# Edits to an antibody Fv against a bacterial thioredoxin-like fold protein

The binder covered a surface formed by a short helix, the adjoining strands and nearby loops of its target, a bacterial thioredoxin-like fold domain-containing protein. All structures and binding outcomes described here were computed rather than measured.

Target sequence: MKLIQVLGPGCAKCQALLKNAEEAVKQLGMDAHIEKVSDINMITSFGVMMTPALVVDGELKLQGKVATVDEIKRILAS

Starting Fv: VH: EVQLVQSGAEVKKPGSSVKVSCKASGGTFSRFAISWVRQAPGQGLEWMGGIFTLYGTTNYAQKFQGRVTITADESTSTAYMELSSLRSEDTAVYYCARIGSPFYLAFDSWGQGTLVTVSS VL: NFMLTQPHSVSESPGKTVTISCTRSSGPMFGPLIYWYQQRPGSAPTTVIYRENKRPSGVPDRFSGSIDSSSNSASLTISGLKTEDEADYYCQSTDFSKGTMVFGGGTKLTVL

Backbone model:
Amino acid sequence: MKLIQVLGPGCAKCQALLKNAEEAVKQLGMDAHIEKVSDINMITSFGVMMTPALVVDGELKLQGKVATVDEIKRILAS
Amino acid sequence: EVQLVQSGAEVKKPGSSVKVSCKASGGTFSRFAISWVRQAPGQGLEWMGGIFTLYGTTNYAQKFQGRVTITADESTSTAYMELSSLRSEDTAVYYCARIGSPFYLAFDSWGQGTLVTVSS
Amino acid sequence: NFMLTQPHSVSESPGKTVTISCTRSSGPMFGPLIYWYQQRPGSAPTTVIYRENKRPSGVPDRFSGSIDSSSNSASLTISGLKTEDEADYYCQSTDFSKGTMVFGGGTKLTVL
């Protein structure tokens, strides 16, 4: 099971990234757990300087933008 | 390679406070989390809290909330843990530990430990 | 929040294989968040496994990690046991909802 974490304080961009991650997992038919990380100390422990951010299996994949469903699919399929 | 060097052993009376230092050398101090983990005699490891050194942001285990204060001084590459209202059950070895890579969330370096003995 | 449960002790003979379990009390076990530490008597802990099954430089390949989702547990496996492997072993994970790190209770490995 993949662990997918959307990092951010809960802004509109963070919600959009979360929705796009959910859709990407659905389209791939992937066994994954998606969660939101809003604790500022946990966000910073990944070295994140700009939210929203996407972490997959403990690795920071992107920050500071709302990735599209297709971008997330490419990250998850790699 | 980062080394974490802690201050020496301390003997304290109940009700007092202790402040343990943890100096990083041989690497960069900023952009890392420093955690404090204690181990009572014959017991397991217990996470107390941590600090992200760049911003000074802290998290504490609920058990220690209100008694522990973790700080960092970037100019000296030193983190500090202060535990107040000491009791005999606070007798333990106190370790600092670094979370190295933001990608791994693992303790990659540990200090040598500081024995704090609380006795009357 | 969750707890990580380990057996209090395990023992096995030199040259044999031992497995130390680490069971999560609530919510699924995520391999990439599971870390293992070795602590020899009188010494600070050292990392032997990170992110489920990866070894830091200098850790022998006889140390391995795995996840069993059916039992919601992680395992540290040490093959070809040596007397130097006698130590306490701790699993660890992170509770991101609370911003806390969680250790297992530790397992004393005796090599007889």

Binder residues are marked HC (heavy chain) or LC (light chain), and unmarked residues belong to the target. Numbering is sequential along each chain and follows no antibody scheme. Each trial edited the parent sequence, meaning the best design up to that point.

(1) LC Phe96Glu and LC Lys98Asn were made in CDR-L3, where the phenylalanine lay against Gln5, Val37, Met42 and Phe46 and the lysine had no stable contact. The variant was predicted to associate far less readily than the parent sequence and was dropped. It could not be placed reliably on the target. Putting a charge against a largely nonpolar patch was the likely cause, although the edits were not separated.

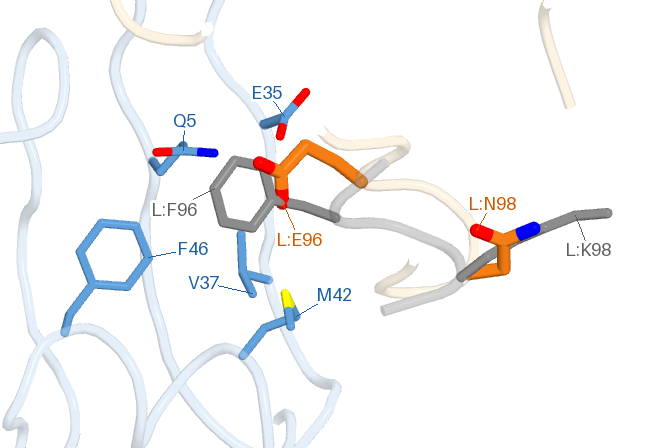
LC Phe96Glu and LC Lys98Asn overlaid on the parent pose near Val37, Met42 and Phe46, with old side chains gray, new ones orange and target residues blue. The close-ups each come from a single predicted structure, whose polar contacts are dashed; some don't hold up in repeat predictions, and the text doesn't count them.

(2) HC Pro102Gly removed a CDR-H3 proline that rested on Phe46 and Gly47. The predicted effect on binding was negligible, and the parent sequence stood. Glycine made no lasting contact, suggesting that the proline's packing had contributed little.

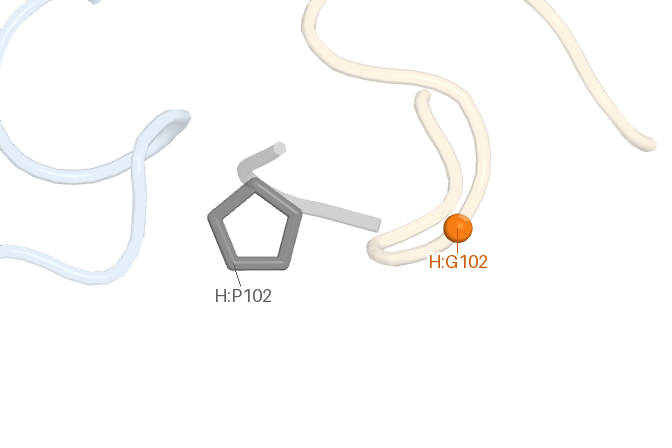
HC Pro102Gly, with the parent binder overlaid on the new pose.

(3) HC Tyr104Met in CDR-H3 was paired with LC Leu33Phe in CDR-L1. The tyrosine had grazed Gly58, and the leucine had packed against Leu3. In the model the pair seemed to help binding, and both edits were kept. HC Met104 had no stable contact, whereas LC Phe33 spanned Leu3, Phe46 and Gly58. The larger ring plausibly bridged strand and helix, but neither edit could be credited alone. A backbone hydrogen bond to Asn41 also moved from HC Thr58 to HC Thr57.

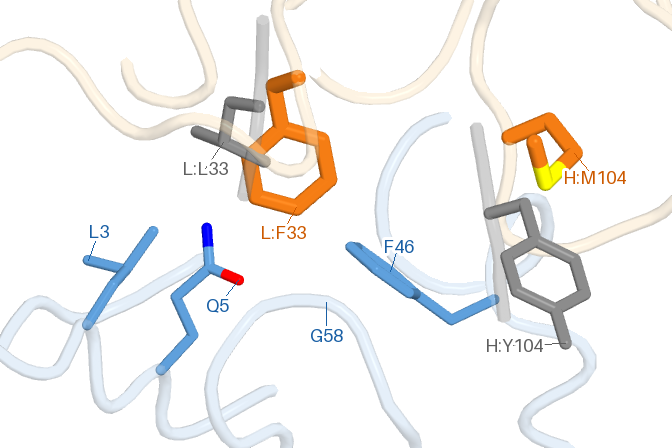
LC Leu33Phe and HC Tyr104Met, with target Leu3, Gln5, Phe46 and Gly58.

(4) HC Leu105Phe changed a CDR-H3 residue that touched Ser45 and Phe46 on the helix. The variant was predicted to associate more readily and became the parent sequence. The ring retained both contacts and added Met42, while HC Met104 settled against Phe46. A broader side chain probably covered the helix's nonpolar face more fully.

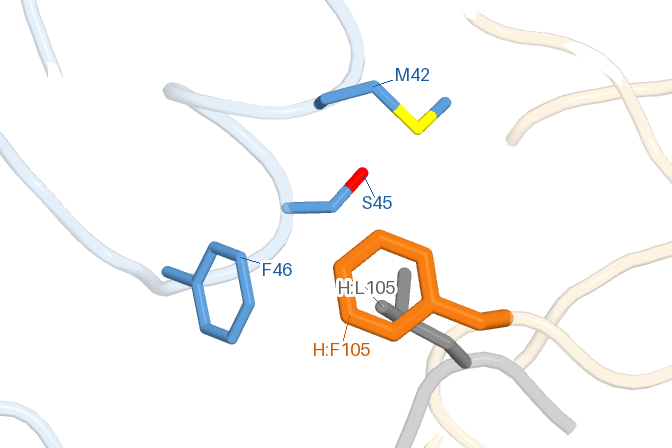
HC Leu105Phe, with target Met42, Ser45 and Phe46.

(5) LC Pro28Tyr replaced a CDR-L1 proline lying against Met1 and His33. Its computed effect on binding was unfavorable, and it was not adopted. Tyrosine reached only Met1, though the lost His33 contact was not clearly the cause.

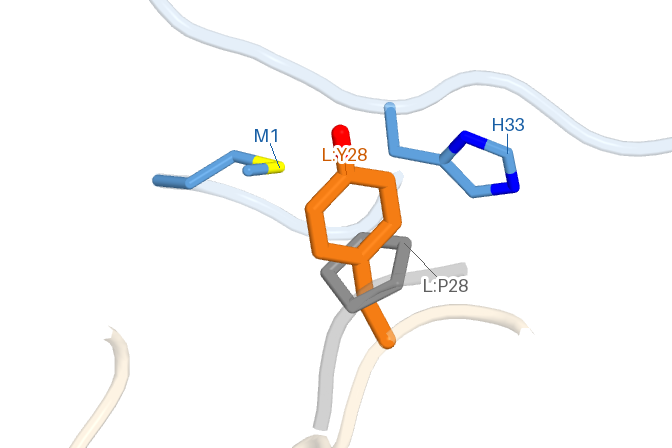
LC Pro28Tyr, with target Met1 and His33.

(6) LC Phe30Gly and LC Phe33Ile replaced two CDR-L1 rings, the first on Met1, Leu3 and His33, the second on Leu3, Phe46 and Gly58. The pair seemed to hurt modelled binding severely and was discarded. Glycine only brushed Met1 and His33, while isoleucine touched Leu3, Asp57 and Gly58 but missed Phe46. The binder shifted, losing hydrogen bonds to Asp39 and Asn41, so one or both rings had probably anchored the pose.

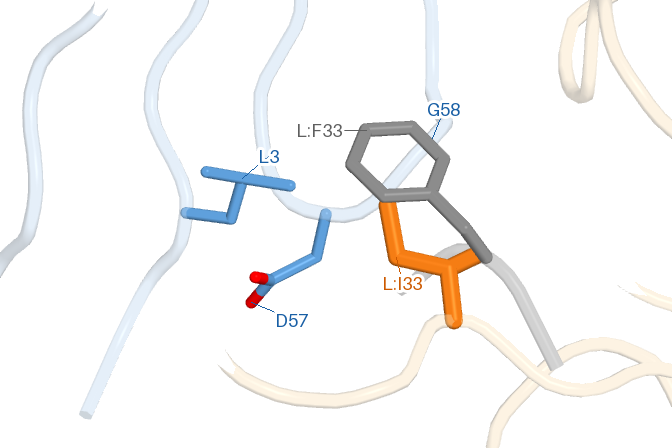
LC Phe33Ile near target Leu3, Asp57 and Gly58, with the parent binder overlaid on the new pose.

(7) HC Thr57Ser in CDR-H2 was combined with HC Pro102Gly. The threonine had hydrogen-bonded to Asn41, and the proline by now had no stable contact. The variant was predicted to associate more readily, and both edits were carried forward. Serine preserved the bond and glycine gained no partner, so the contacts did not explain the improvement or show which edit produced it.

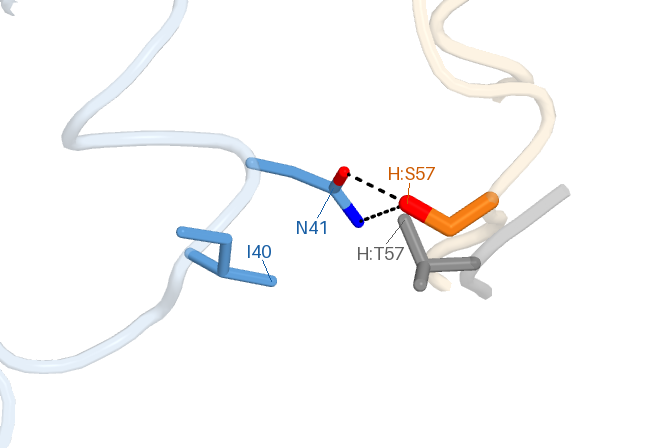
HC Thr57Ser, with target Ile40 and Asn41.

(8) HC Phe52Leu in CDR-H2 accompanied LC Pro28Tyr. The phenylalanine had covered Asn41 and Met42, and the proline had touched His33. The predicted effect was unfavorable, and neither edit was kept. Leucine met Thr44 instead, tyrosine met Met1, and HC Asn59 lost its hydrogen bond to Asn41. A looser hold on the helix may have been responsible.

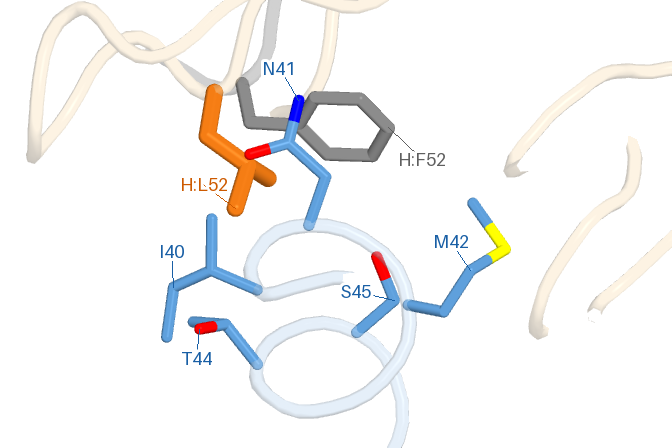
HC Phe52Leu, with target Asn41, Met42 and Thr44.

(9) HC Ser101Ile in CDR-H3 was made with LC Gly99Ser in CDR-L3. The original serine had no stable contact, and the glycine skimmed Asp39 and Met42. The pair seemed to hurt predicted binding greatly and was rejected. HC Ile101 grazed Gly47, LC Ser99 pressed against Asp39 and Met42, and HC Phe52 lost Met42. Crowding around that methionine was one possible cause.

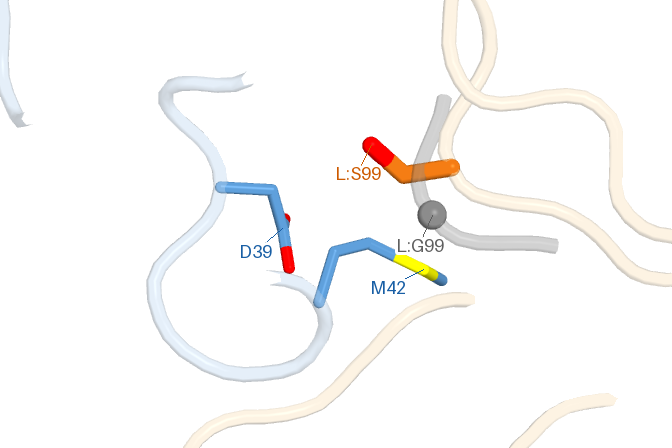
LC Gly99Ser, with target Asp39 and Met42.

(10) LC Pro28Tyr and LC Gly99Ser replaced the proline on His33 and the glycine beside Asp39 and Met42. The variant was predicted to associate far less readily and was set aside. Tyrosine switched to Met1, while serine packed against Asp39 and Met42 and hydrogen-bonded to the aspartate. HC Phe52 again lost Met42, suggesting that the new bond did not compensate for disturbed packing.

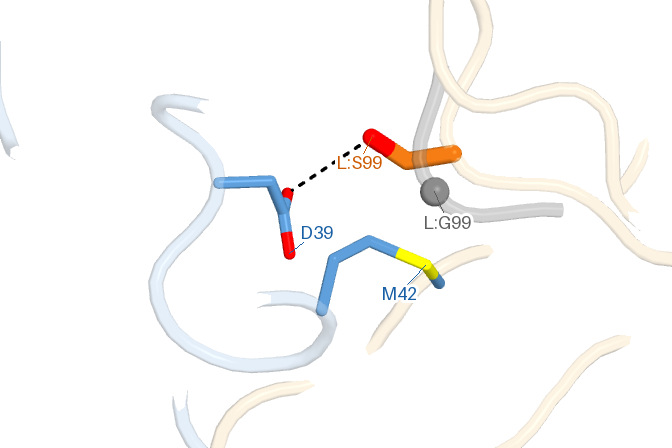
LC Gly99Ser beside target Asp39 and Met42.

(11) HC Ala33Ile in CDR-H1 and LC Thr100Ala in CDR-L3 altered two residues without stable target contacts. The computed effect was unfavorable, and the parent sequence remained. Isoleucine reached Ser45 and alanine brushed Met42, but HC Phe52 exchanged Asn41 and Met42 for Thr44, which HC Tyr55 lost. The branched isoleucine may have displaced these rings.

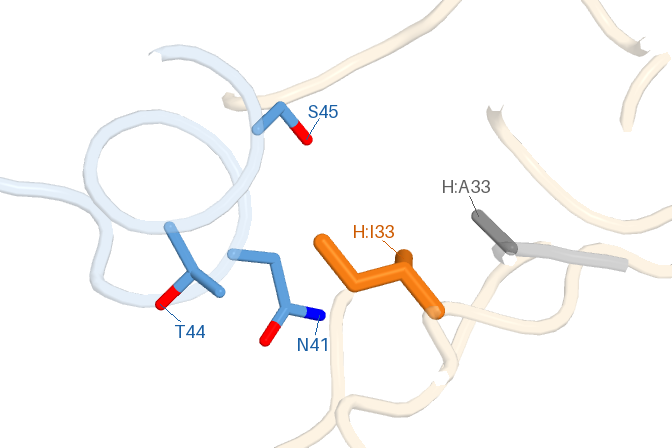
HC Ala33Ile, with target Asn41, Thr44 and Ser45.

(12) LC Phe96Tyr added a hydroxyl to the ring seated on Val37, Met42 and Phe46. It seemed to hurt modelled binding severely and was not retained. The same residues stayed in contact, leaving the cause uncertain. The hydroxyl may have been costly to bury, consistent with the result for glutamate at this position.

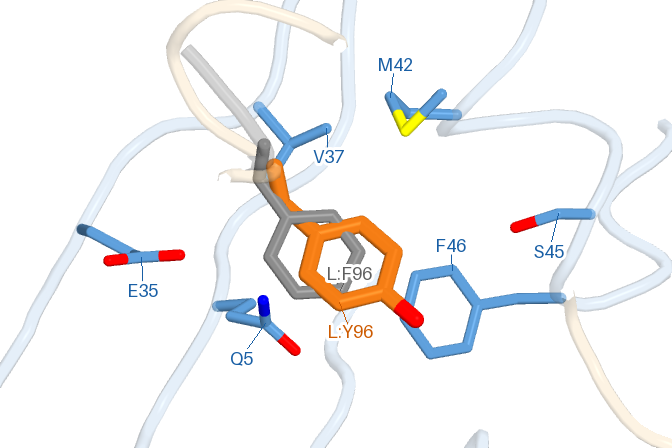
LC Phe96Tyr, with target Gln5, Val37, Met42 and Phe46.

(13) HC Asn59Leu replaced a CDR-H2 residue that hydrogen-bonded to Asp39 and Asn41 and lay against the latter. The variant was predicted to associate far less readily and was dropped. Leucine touched Asn41 and Met42 but formed neither bond, and HC Ser57 and HC Phe52 both left Asn41. Because the two side chains are similar in size, the polar amide was probably what mattered.

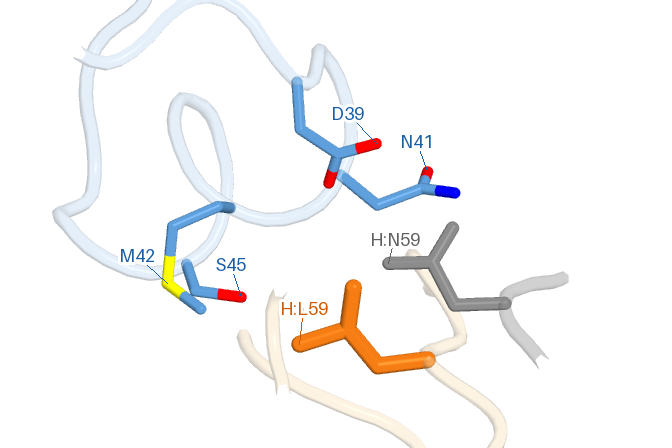
HC Asn59Leu, with target Asp39, Asn41 and Met42.

(14) HC Phe52Gln was paired with LC Arg51Asn in CDR-L2. The ring had rested on Asn41 and Met42, and the arginine had lightly touched Asp57, Gly58 and Glu59. The predicted effect was unfavorable, and both edits were discarded. Glutamine moved to Thr44, LC Asn51 had no stable contact, and HC Asn59 lost its bond to Asn41. Losing either the ring or the positive charge near two acidic residues could have accounted for this.

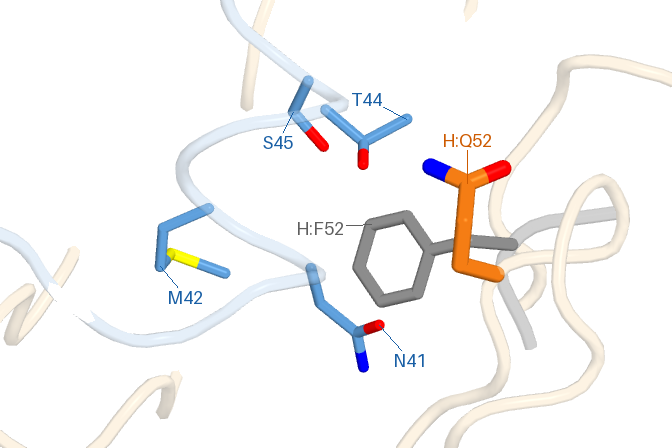
HC Phe52Gln, with target Asn41, Met42 and Thr44.

(15) LC Phe30Met and LC Gly99Leu changed the ring on Met1, Leu3 and His33 and the glycine near Asp39 and Met42. They seemed to hurt predicted binding greatly and were rejected. No dependable pose emerged, so new contacts could not be assigned. The result fitted a lack of room at LC position 99, although removing the ring may also have contributed.

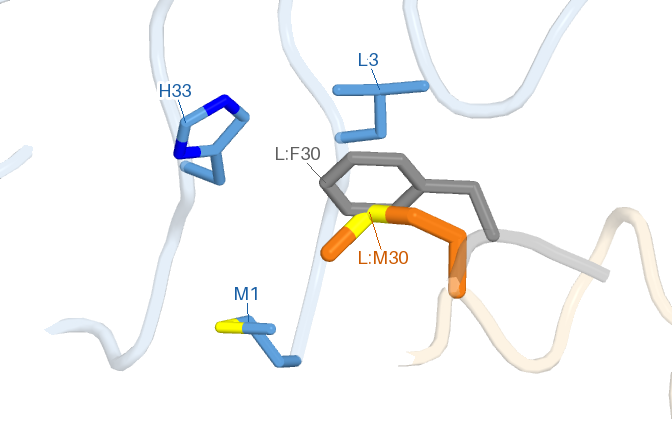
LC Phe30Met, with target Met1, Leu3 and His33.

(16) HC Phe52Leu alone replaced the ring covering Asn41 and Met42. The variant was predicted to associate less readily and was not kept. Leucine touched Asn41 and Thr44 but, like glutamine, missed Met42, suggesting that the flat ring fitted this part of the helix better.

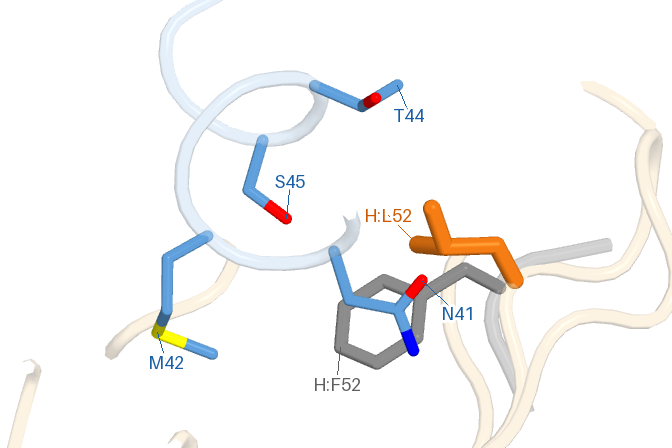
HC Phe52Leu, with target Asn41, Met42, Thr44 and Ser45.

(17) LC Pro28Tyr alone was applied to the current parent sequence, in which the proline touched only His33. It seemed roughly neutral for predicted binding and was not adopted. Tyrosine exchanged His33 for Met1, perhaps an even trade here, whereas in trial 5 the proline had held both. This pointed to HC Phe52Leu in trial 8 and LC Gly99Ser in trial 10 as the likelier liabilities.

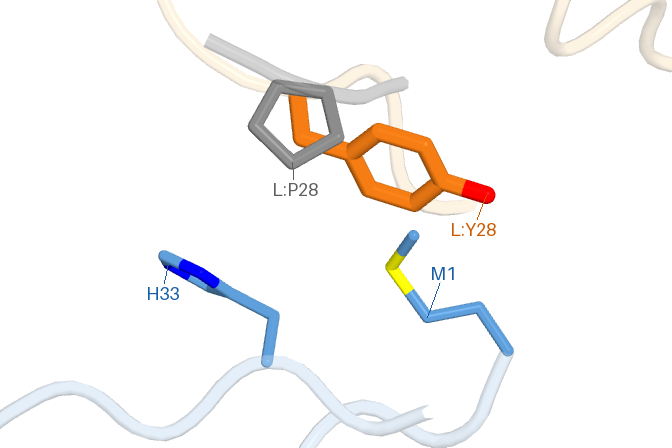
LC Pro28Tyr beside target Met1 and His33.

The best design came from trial 7 and carried HC Thr57Ser, HC Pro102Gly, HC Tyr104Met, HC Leu105Phe and LC Leu33Phe. It was predicted to bind far better than the starting Fv, with moderate confidence in the modelled interface.

Final Fv: VH: EVQLVQSGAEVKKPGSSVKVSCKASGGTFSRFAISWVRQAPGQGLEWMGGIFTLYGSTNYAQKFQGRVTITADESTSTAYMELSSLRSEDTAVYYCARIGSGFMFAFDSWGQGTLVTVSS VL: NFMLTQPHSVSESPGKTVTISCTRSSGPMFGPFIYWYQQRPGSAPTTVIYRENKRPSGVPDRFSGSIDSSSNSASLTISGLKTEDEADYYCQSTDFSKGTMVFGGGTKLTVL

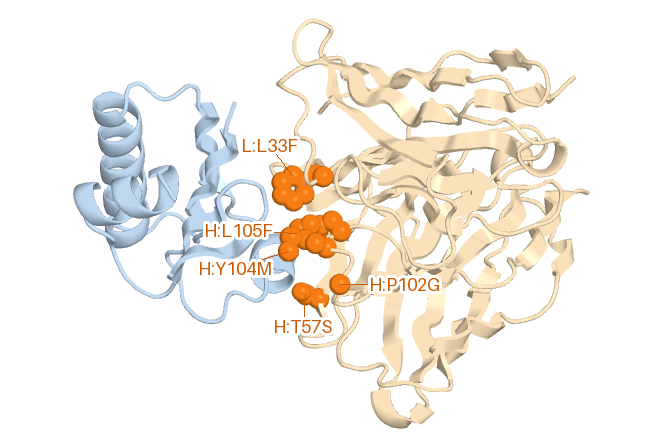
The final complex, with the target pale blue, the binder pale orange and side chains that differ from the start as orange spheres.

Overall, the predictions favored aromatic coverage of the nonpolar surface formed by Leu3, Val37, Met42 and Phe46. Single edits supported phenylalanine at HC 52, HC 105 and LC 96, while paired edits suggested it at LC 30 and LC 33. At the polar edge, the predictions favored small hydrogen-bonding side chains, with HC Asn59 engaging Asp39 and Asn41 and HC Ser57 also engaging Asn41. They disfavored a hydroxyl or, probably, a charge at LC 96, leucine at HC 59, and nonaromatic replacements for the contacting rings. Glycine appeared preferable at LC 99, although that position was never edited alone. Added contacts were favored where they extended the existing packing, and not where they accompanied the loss of a neighbor's hold on Asn41 or Met42.